# Reshaping a nanobody against a Sebaldella CTA2 protein

The surface this nanobody covers, on a CTA2 subfamily 1 protein from Sebaldella, combines a helix bearing tryptophan, lysine and proline with neighboring strands and loops that contribute isoleucine and tyrosine. All three of the nanobody's binding loops, CDR1, CDR2 and CDR3, reach it.

The target sequence, possibly a single domain, is: MLENIKSKKITGKKIRTNNNKIDEIISLWKEVPTLGLSGDIYAVYYNYESDFNGDFDFLIGSENSALKDFADIKEGKYMIWTADSQDAVGSAWQKIWNTELDRAYESDFEVYSQDGSIKIFIGIK

The starting nanobody is: QVKLEESGGGSVQAGGSLRLSCAASGHTSPLSIIGWFRQVPGKEREGVARILKFVDDPWYADSVRDRFTISQDNAKNTVYLQMNSLKLEDTAIYYCTLDRRVTSWEPSPDAVWGQGTQVTVSS

Modelled complex:
Amino acid sequence: MLENIKSKKITGKKIRTNNNKIDEIISLWKEVPTLGLSGDIYAVYYNYESDFNGDFDFLIGSENSALKDFADIKEGKYMIWTADSQDAVGSAWQKIWNTELDRAYESDFEVYSQDGSIKIFIGIK
Amino acid sequence: QVKLEESGGGSVQAGGSLRLSCAASGHTSPLSIIGWFRQVPGKEREGVARILKFVDDPWYADSVRDRFTISQDNAKNTVYLQMNSLKLEDTAIYYCTLDRRVTSWEPSPDAVWGQGTQVTVSS
């Protein structure tokens, strides 16, 4: 589903990583209960070196945390996938990588809402 | 709504083993903390073991570390508590919990609780 999204600042903890270093991404997720986040949880992919094959910054955070690292979700058009389970998140990313999308590679993000819903937002040109 | 159903409780002699199960039904988030609390009547509930489901990362209370193991089967949406080397002080009602608010290991006001299953350890 295609939507226009307003810009948003997310504060949290950031790492520099890539899609071949899944252990680093998992390690950051393990820290979530200790980060002092509140409300919806955001996982943001930004500052891409190139495309999904290159390095990027990865941040897990919330809209109002006291943490110092931040990610700016860019205003623009996003393609949205909804996931109802953990397996669906992985499946959605597989579909995204195998779909010919005109990706902007500015900011992409996942929102883990307090009601249990999960959405994946992919920026497009 | 998420519903939790515990099973596997019962009576066992000290030194024995039991395996508790917690089956979740309804919409569950992969970013959830699910686990076990226990309560002796007249005392406050205490945490036993919990797991951050998304990354399969367990936590254990000191009193049960190395004796109890929490695990999950995502295909069955079920969490297990293997309880080994049981002691008299492990006698309690064991409650399964699920919390979509993963911002603390402490349960939120919105956490879902099962009905409880009795574990009785005798000498």

Structures and outcomes here are computed rather than measured, each outcome coming from a comparison of predicted interfaces. Numbering runs sequentially along each chain, without an antibody scheme. Every substitution is in the binder and is made on the running best, initially the starting design.

## 1. What does arginine 101 to leucine do?

The calculation favors it, and it becomes the running best. In CDR3, Arg101 only grazes the target's Gln114, whereas leucine rests against Gln114, Ile41 and Tyr112. A compact nonpolar side chain plausibly suits these last two hydrophobic strand residues.

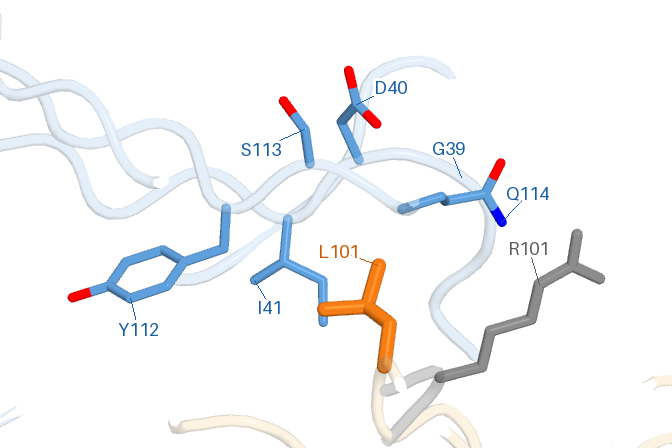
Arginine 101 to leucine near the target's Ile41, Tyr112 and Gln114, with the old side chain gray, the new one orange and target residues blue. Here and below, any dashes link polar atoms that lie close in one sampled model; some don't hold up in repeat predictions, and the text doesn't count them.

## 2. How does threonine 103 to aspartate fare?

It comes out far behind in the prediction. Thr103, in CDR3, lies against the target's Leu37, while the variant has no reliable placement on the target. A negative charge may be costly beside that nonpolar loop residue.

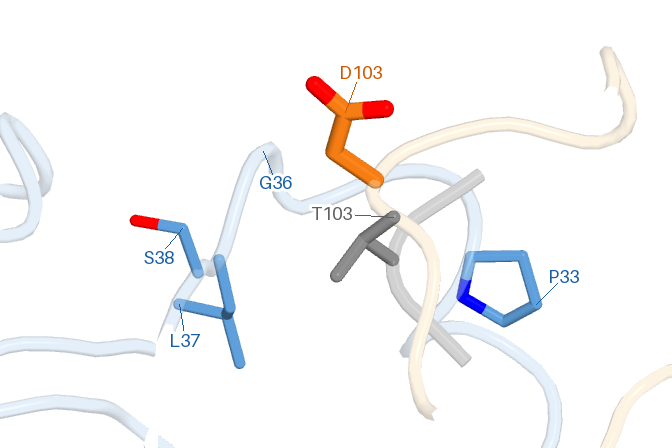
Threonine 103 to aspartate, with the target's Pro33, Gly36 and Leu37.

## 3. What comes of leucine 31 to valine?

This substitution is disfavored by the calculation. From CDR1, Leu31 touches the target's Trp29, Ile41 and Tyr112, bridging helix and strands. Valine keeps the aromatic partners but loses Ile41, presumably because it is a carbon shorter.

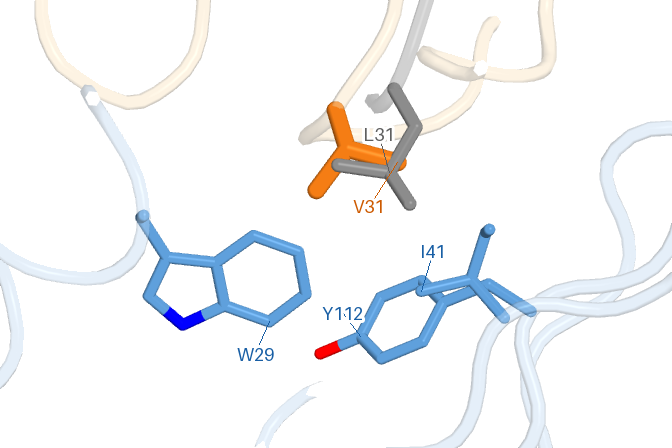
Leucine 31 to valine among the target's Trp29, Ile41 and Tyr112.

## 4. What about serine 104 to threonine?

The prediction puts it far behind. Ser104, in CDR3, just brushes the target's Pro33, and with threonine the binder's position becomes uncertain. So light a contact does not explain the drop, though the added methyl group might disturb the loop.

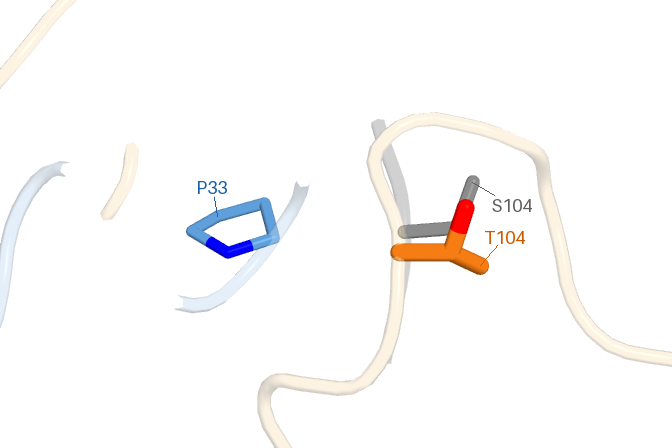
Serine 104 to threonine beside the target's Pro33.

## 5. Where does aspartate 57 to serine land?

It lands far behind the running best in the prediction. Asp57, in CDR2, sits against Lys30 on the target's helix, and the serine variant yields no dependable complex. Lost charge attraction is a tempting explanation, but the modelled contact is only packing, so the cause stays open.

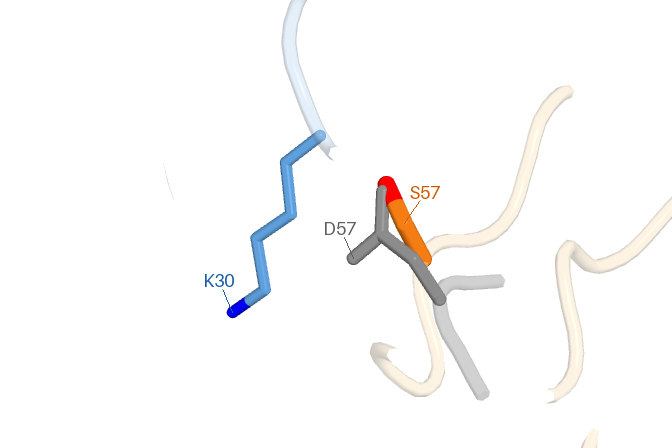
Aspartate 57 to serine next to the target's Lys30.

## 6. What follows from leucine 52 to asparagine, lysine 53 to histidine and aspartate 57 to asparagine?

The calculation strongly disfavors this CDR2 set. Beforehand, Leu52 meets the target's Pro33, Asp57 meets Lys30, and Lys53 has no consistent partner. Afterward, the binding arrangement is unresolved. A polar amide may be a poor match for the proline ring, but no single substitution can be blamed.

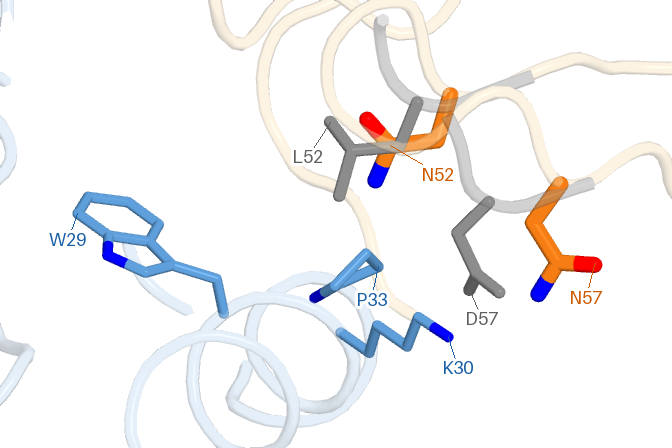
Leucine 52 to asparagine and aspartate 57 to asparagine, with the target's Trp29, Lys30 and Pro33.

## 7. How does serine 104 to isoleucine compare?

It too comes out far behind in the prediction. Serine's faint touch on the target's Pro33 gives way to a complex that cannot be modelled with confidence. Isoleucine, like threonine, is larger and branches near the backbone, so the problem may be room rather than polarity.

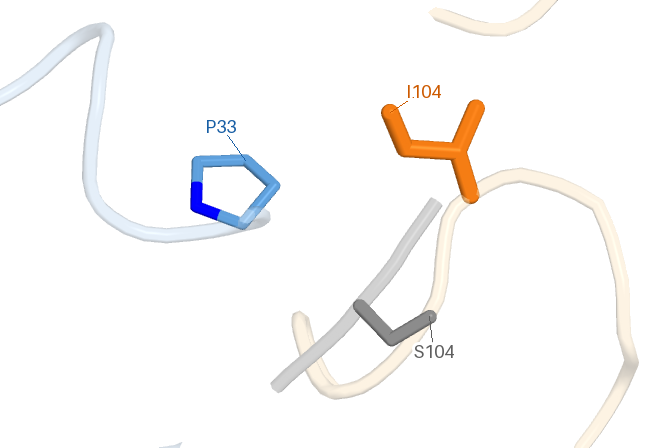
Serine 104 to isoleucine near the target's Pro33, with the variant laid onto the earlier design's pose.

## 8. What happens with leucine 31 to isoleucine, arginine 100 to glutamine and leucine 101 to tryptophan?

Together they are heavily disfavored by the calculation. In the running best, Leu31 and Leu101 share the target's Ile41 and Tyr112, and Arg100 in CDR3 hydrogen-bonds to the backbone of the target's Asp115. The variant has no trustworthy pose. Reshaping both leucines could crowd their shared patch, although losing the arginine could also matter.

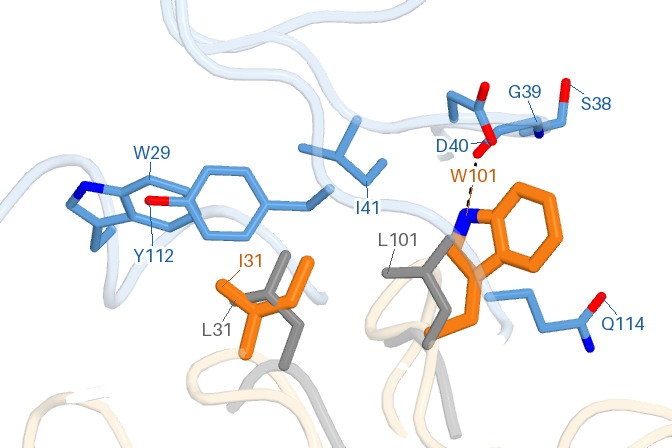
Leucine 101 to tryptophan and leucine 31 to isoleucine, with the target's Trp29, Ile41, Tyr112 and Gln114.

## 9. What is the effect of phenylalanine 54 to tyrosine?

The design falls far behind in the prediction. Phe54, in CDR2, nestles against the target's Trp29 and Gln86, and its backbone hydrogen-bonds to Gln86. Tyrosine adds only a hydroxyl, yet leaves the docking uncertain, perhaps because that group finds neither space nor a partner.

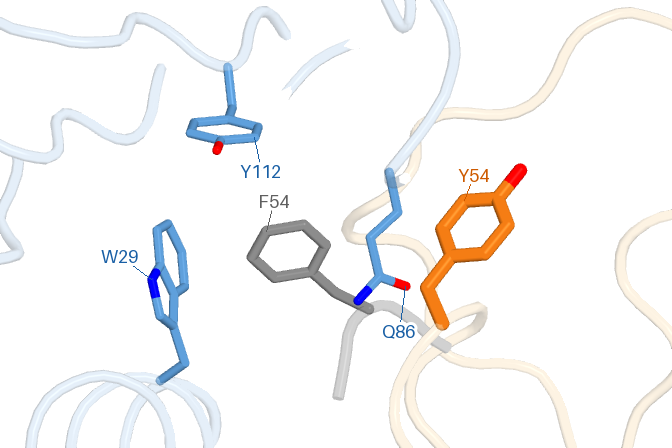
Phenylalanine 54 to tyrosine near the target's Trp29, Gln86 and Tyr112, with the variant laid onto the earlier design's pose.

## 10. How does leucine 52 to phenylalanine turn out?

It comes out ahead in the prediction and is carried forward with Leu101. Leucine touches the target's Pro33, while phenylalanine reaches Trp29 as well. Aromatic rings stack well against both proline and tryptophan, which probably outweighs the binder's Ser29 slipping back from the target's Gly116.

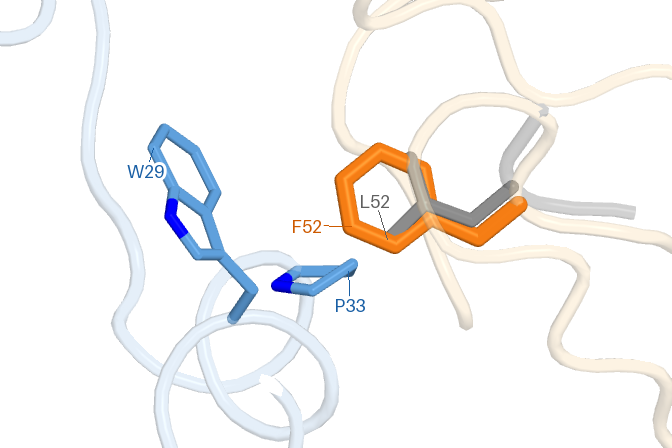
Leucine 52 to phenylalanine beside the target's Trp29 and Pro33.

## 11. What do phenylalanine 52 to serine, arginine 100 to phenylalanine and threonine 103 to serine do?

The calculation disfavors the combination by a wide margin. Before the change, Phe52 covers the target's Trp29 and Pro33, while Arg100 and Thr103 now only skim Gln114 and Pro33, respectively. The variant finds no convincing placement. Removing the ring at 52 is a plausible cause, but it is not tested alone.

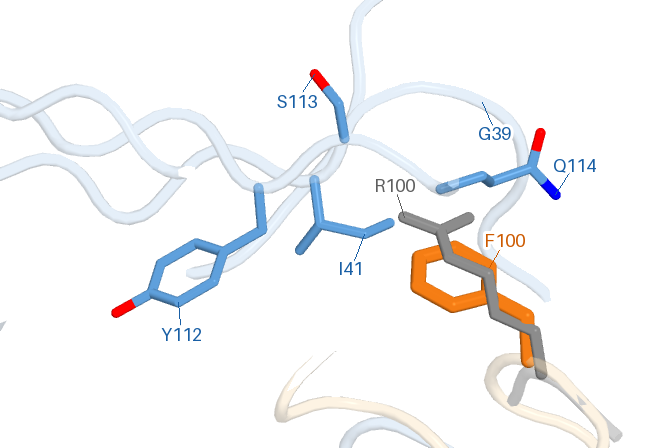
Arginine 100 to phenylalanine, with the target's Ile41, Tyr112 and Gln114.

## 12. What about serine 29 to asparagine, phenylalanine 52 to tyrosine and phenylalanine 54 to aspartate?

This group trails far behind in the prediction. The binder's Ser29, in CDR1, hardly reaches the target's Gly116, but both phenylalanines lean on Trp29, with Phe54 also meeting Gln86 and Tyr112. No reliable arrangement emerges for the variant. Adding a charge and a hydroxyl to this aromatic cluster may be costly, though the effects cannot be separated.

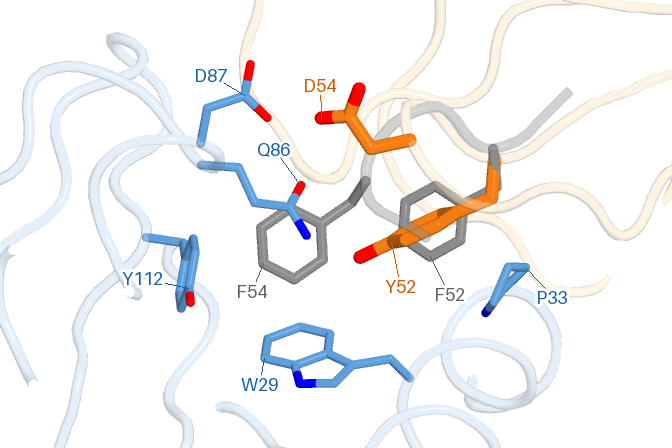
Phenylalanine 54 to aspartate and phenylalanine 52 to tyrosine, with the target's Trp29, Pro33, Gln86 and Tyr112.

## 13. How do serine 29 to threonine, aspartate 57 to alanine and threonine 103 to serine fare?

The calculation favors them, and all three join the running best. Thr29 settles against the target's Gly116, which serine only grazed. Ala57 keeps aspartate's contact with the target's Lys30, and Ser103 lightly touches Gly36 and Leu37 in addition to Pro33.

None earns the credit alone. Still, position 57 evidently needs no negative charge here, so charge loss is a doubtful explanation for trial 5. Alanine may suit the nonpolar stem of lysine better than serine does.

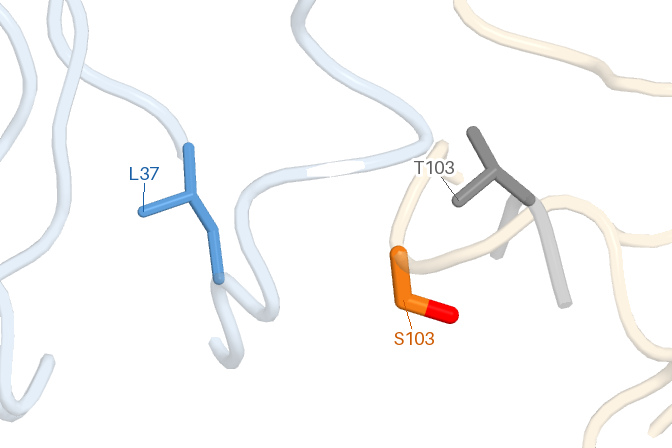
Threonine 103 to serine near the target's Leu37, with the old binder laid onto the new pose.

## 14. What comes of serine 104 to methionine?

It is strongly disfavored by the calculation. Methionine presses on the target's Pro33, which serine only brushes, and contacts shift elsewhere. The binder's Leu101 gains Val32 and Pro33 but loses Gln114, and its Trp105 gains Thr34. Meanwhile, its Val102 leaves Val32, and Phe54 loses the backbone hydrogen bond to Gln86. Since methionine is unbranched, size seems the likelier common problem at 104.

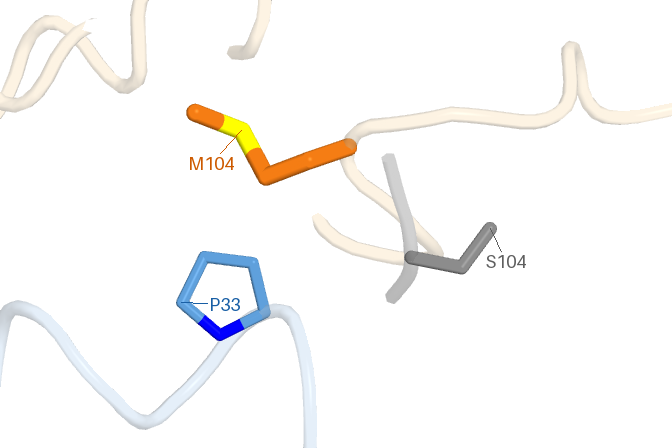
Serine 104 to methionine at the target's Pro33, with the old binder laid onto the new pose.

## 15. What happens with proline 58 to glutamate, arginine 100 to threonine and leucine 101 to arginine?

The prediction puts this variant about level, and the running best stays. Neither position 58, in CDR2, nor position 100 holds a steady target contact before or after. Leu101 rests on the target's Ile41 and Gln114, whereas arginine merely skims Gln114. The contacts do not explain the tie: leucine may matter less by now, or the other substitutions may compensate.

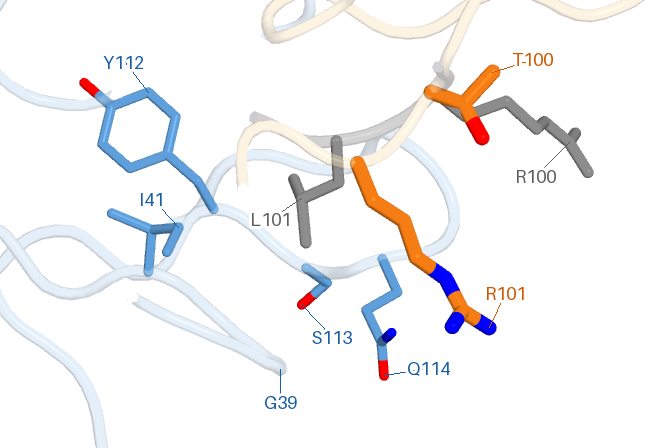
Leucine 101 to arginine and arginine 100 to threonine, with the target's Ile41, Tyr112 and Gln114.

## The resulting design

The overall best comes from trial 13 and carries Thr29, Phe52, Ala57, Leu101 and Ser103. It comes out far ahead of the start in the prediction, with a confidently modelled interface.

Its sequence is: QVKLEESGGGSVQAGGSLRLSCAASGHTTPLSIIGWFRQVPGKEREGVARIFKFVDAPWYADSVRDRFTISQDNAKNTVYLQMNSLKLEDTAIYYCTLDRLVSSWEPSPDAVWGQGTQVTVSS

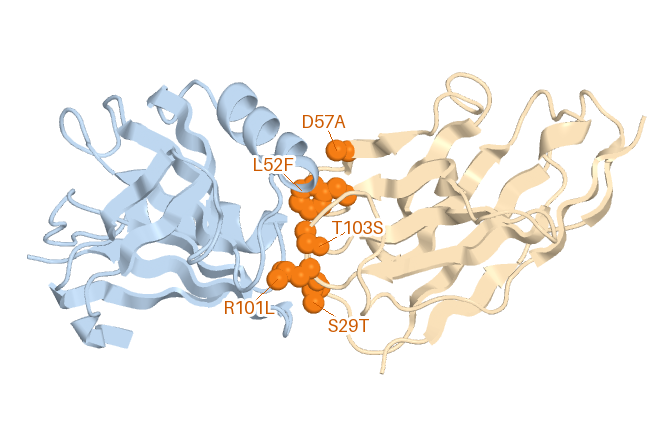
The whole final complex, with the target pale blue, the binder pale orange and side chains that differ from the start as orange spheres.

## What this target wants from a binder

The predictions favor nonpolar coverage of the target's Trp29 and Pro33 and the nearby Ile41 and Tyr112. On the binder, that means leucine at 31 to span helix and strands, and phenylalanine at 52 and 54, the latter keeping its backbone hydrogen bond to the target's Gln86. Leucine at 101 is favored too, though its benefit may depend on context. The binder's Pro30, Ile33, Val55, Val102 and Trp105 add further packing, and His27 hydrogen-bonds to the backbone of the target's Asp115, but these positions go untested.

Around that core, the predictions favor small side chains on the binder: Thr29, Ala57 and Ser103 as a set, and serine at 104. They argue against shortening Leu31, adding a hydroxyl to Phe54, putting serine at 57 or aspartate at 103, and enlarging Ser104, even when the larger residue touches more of the target.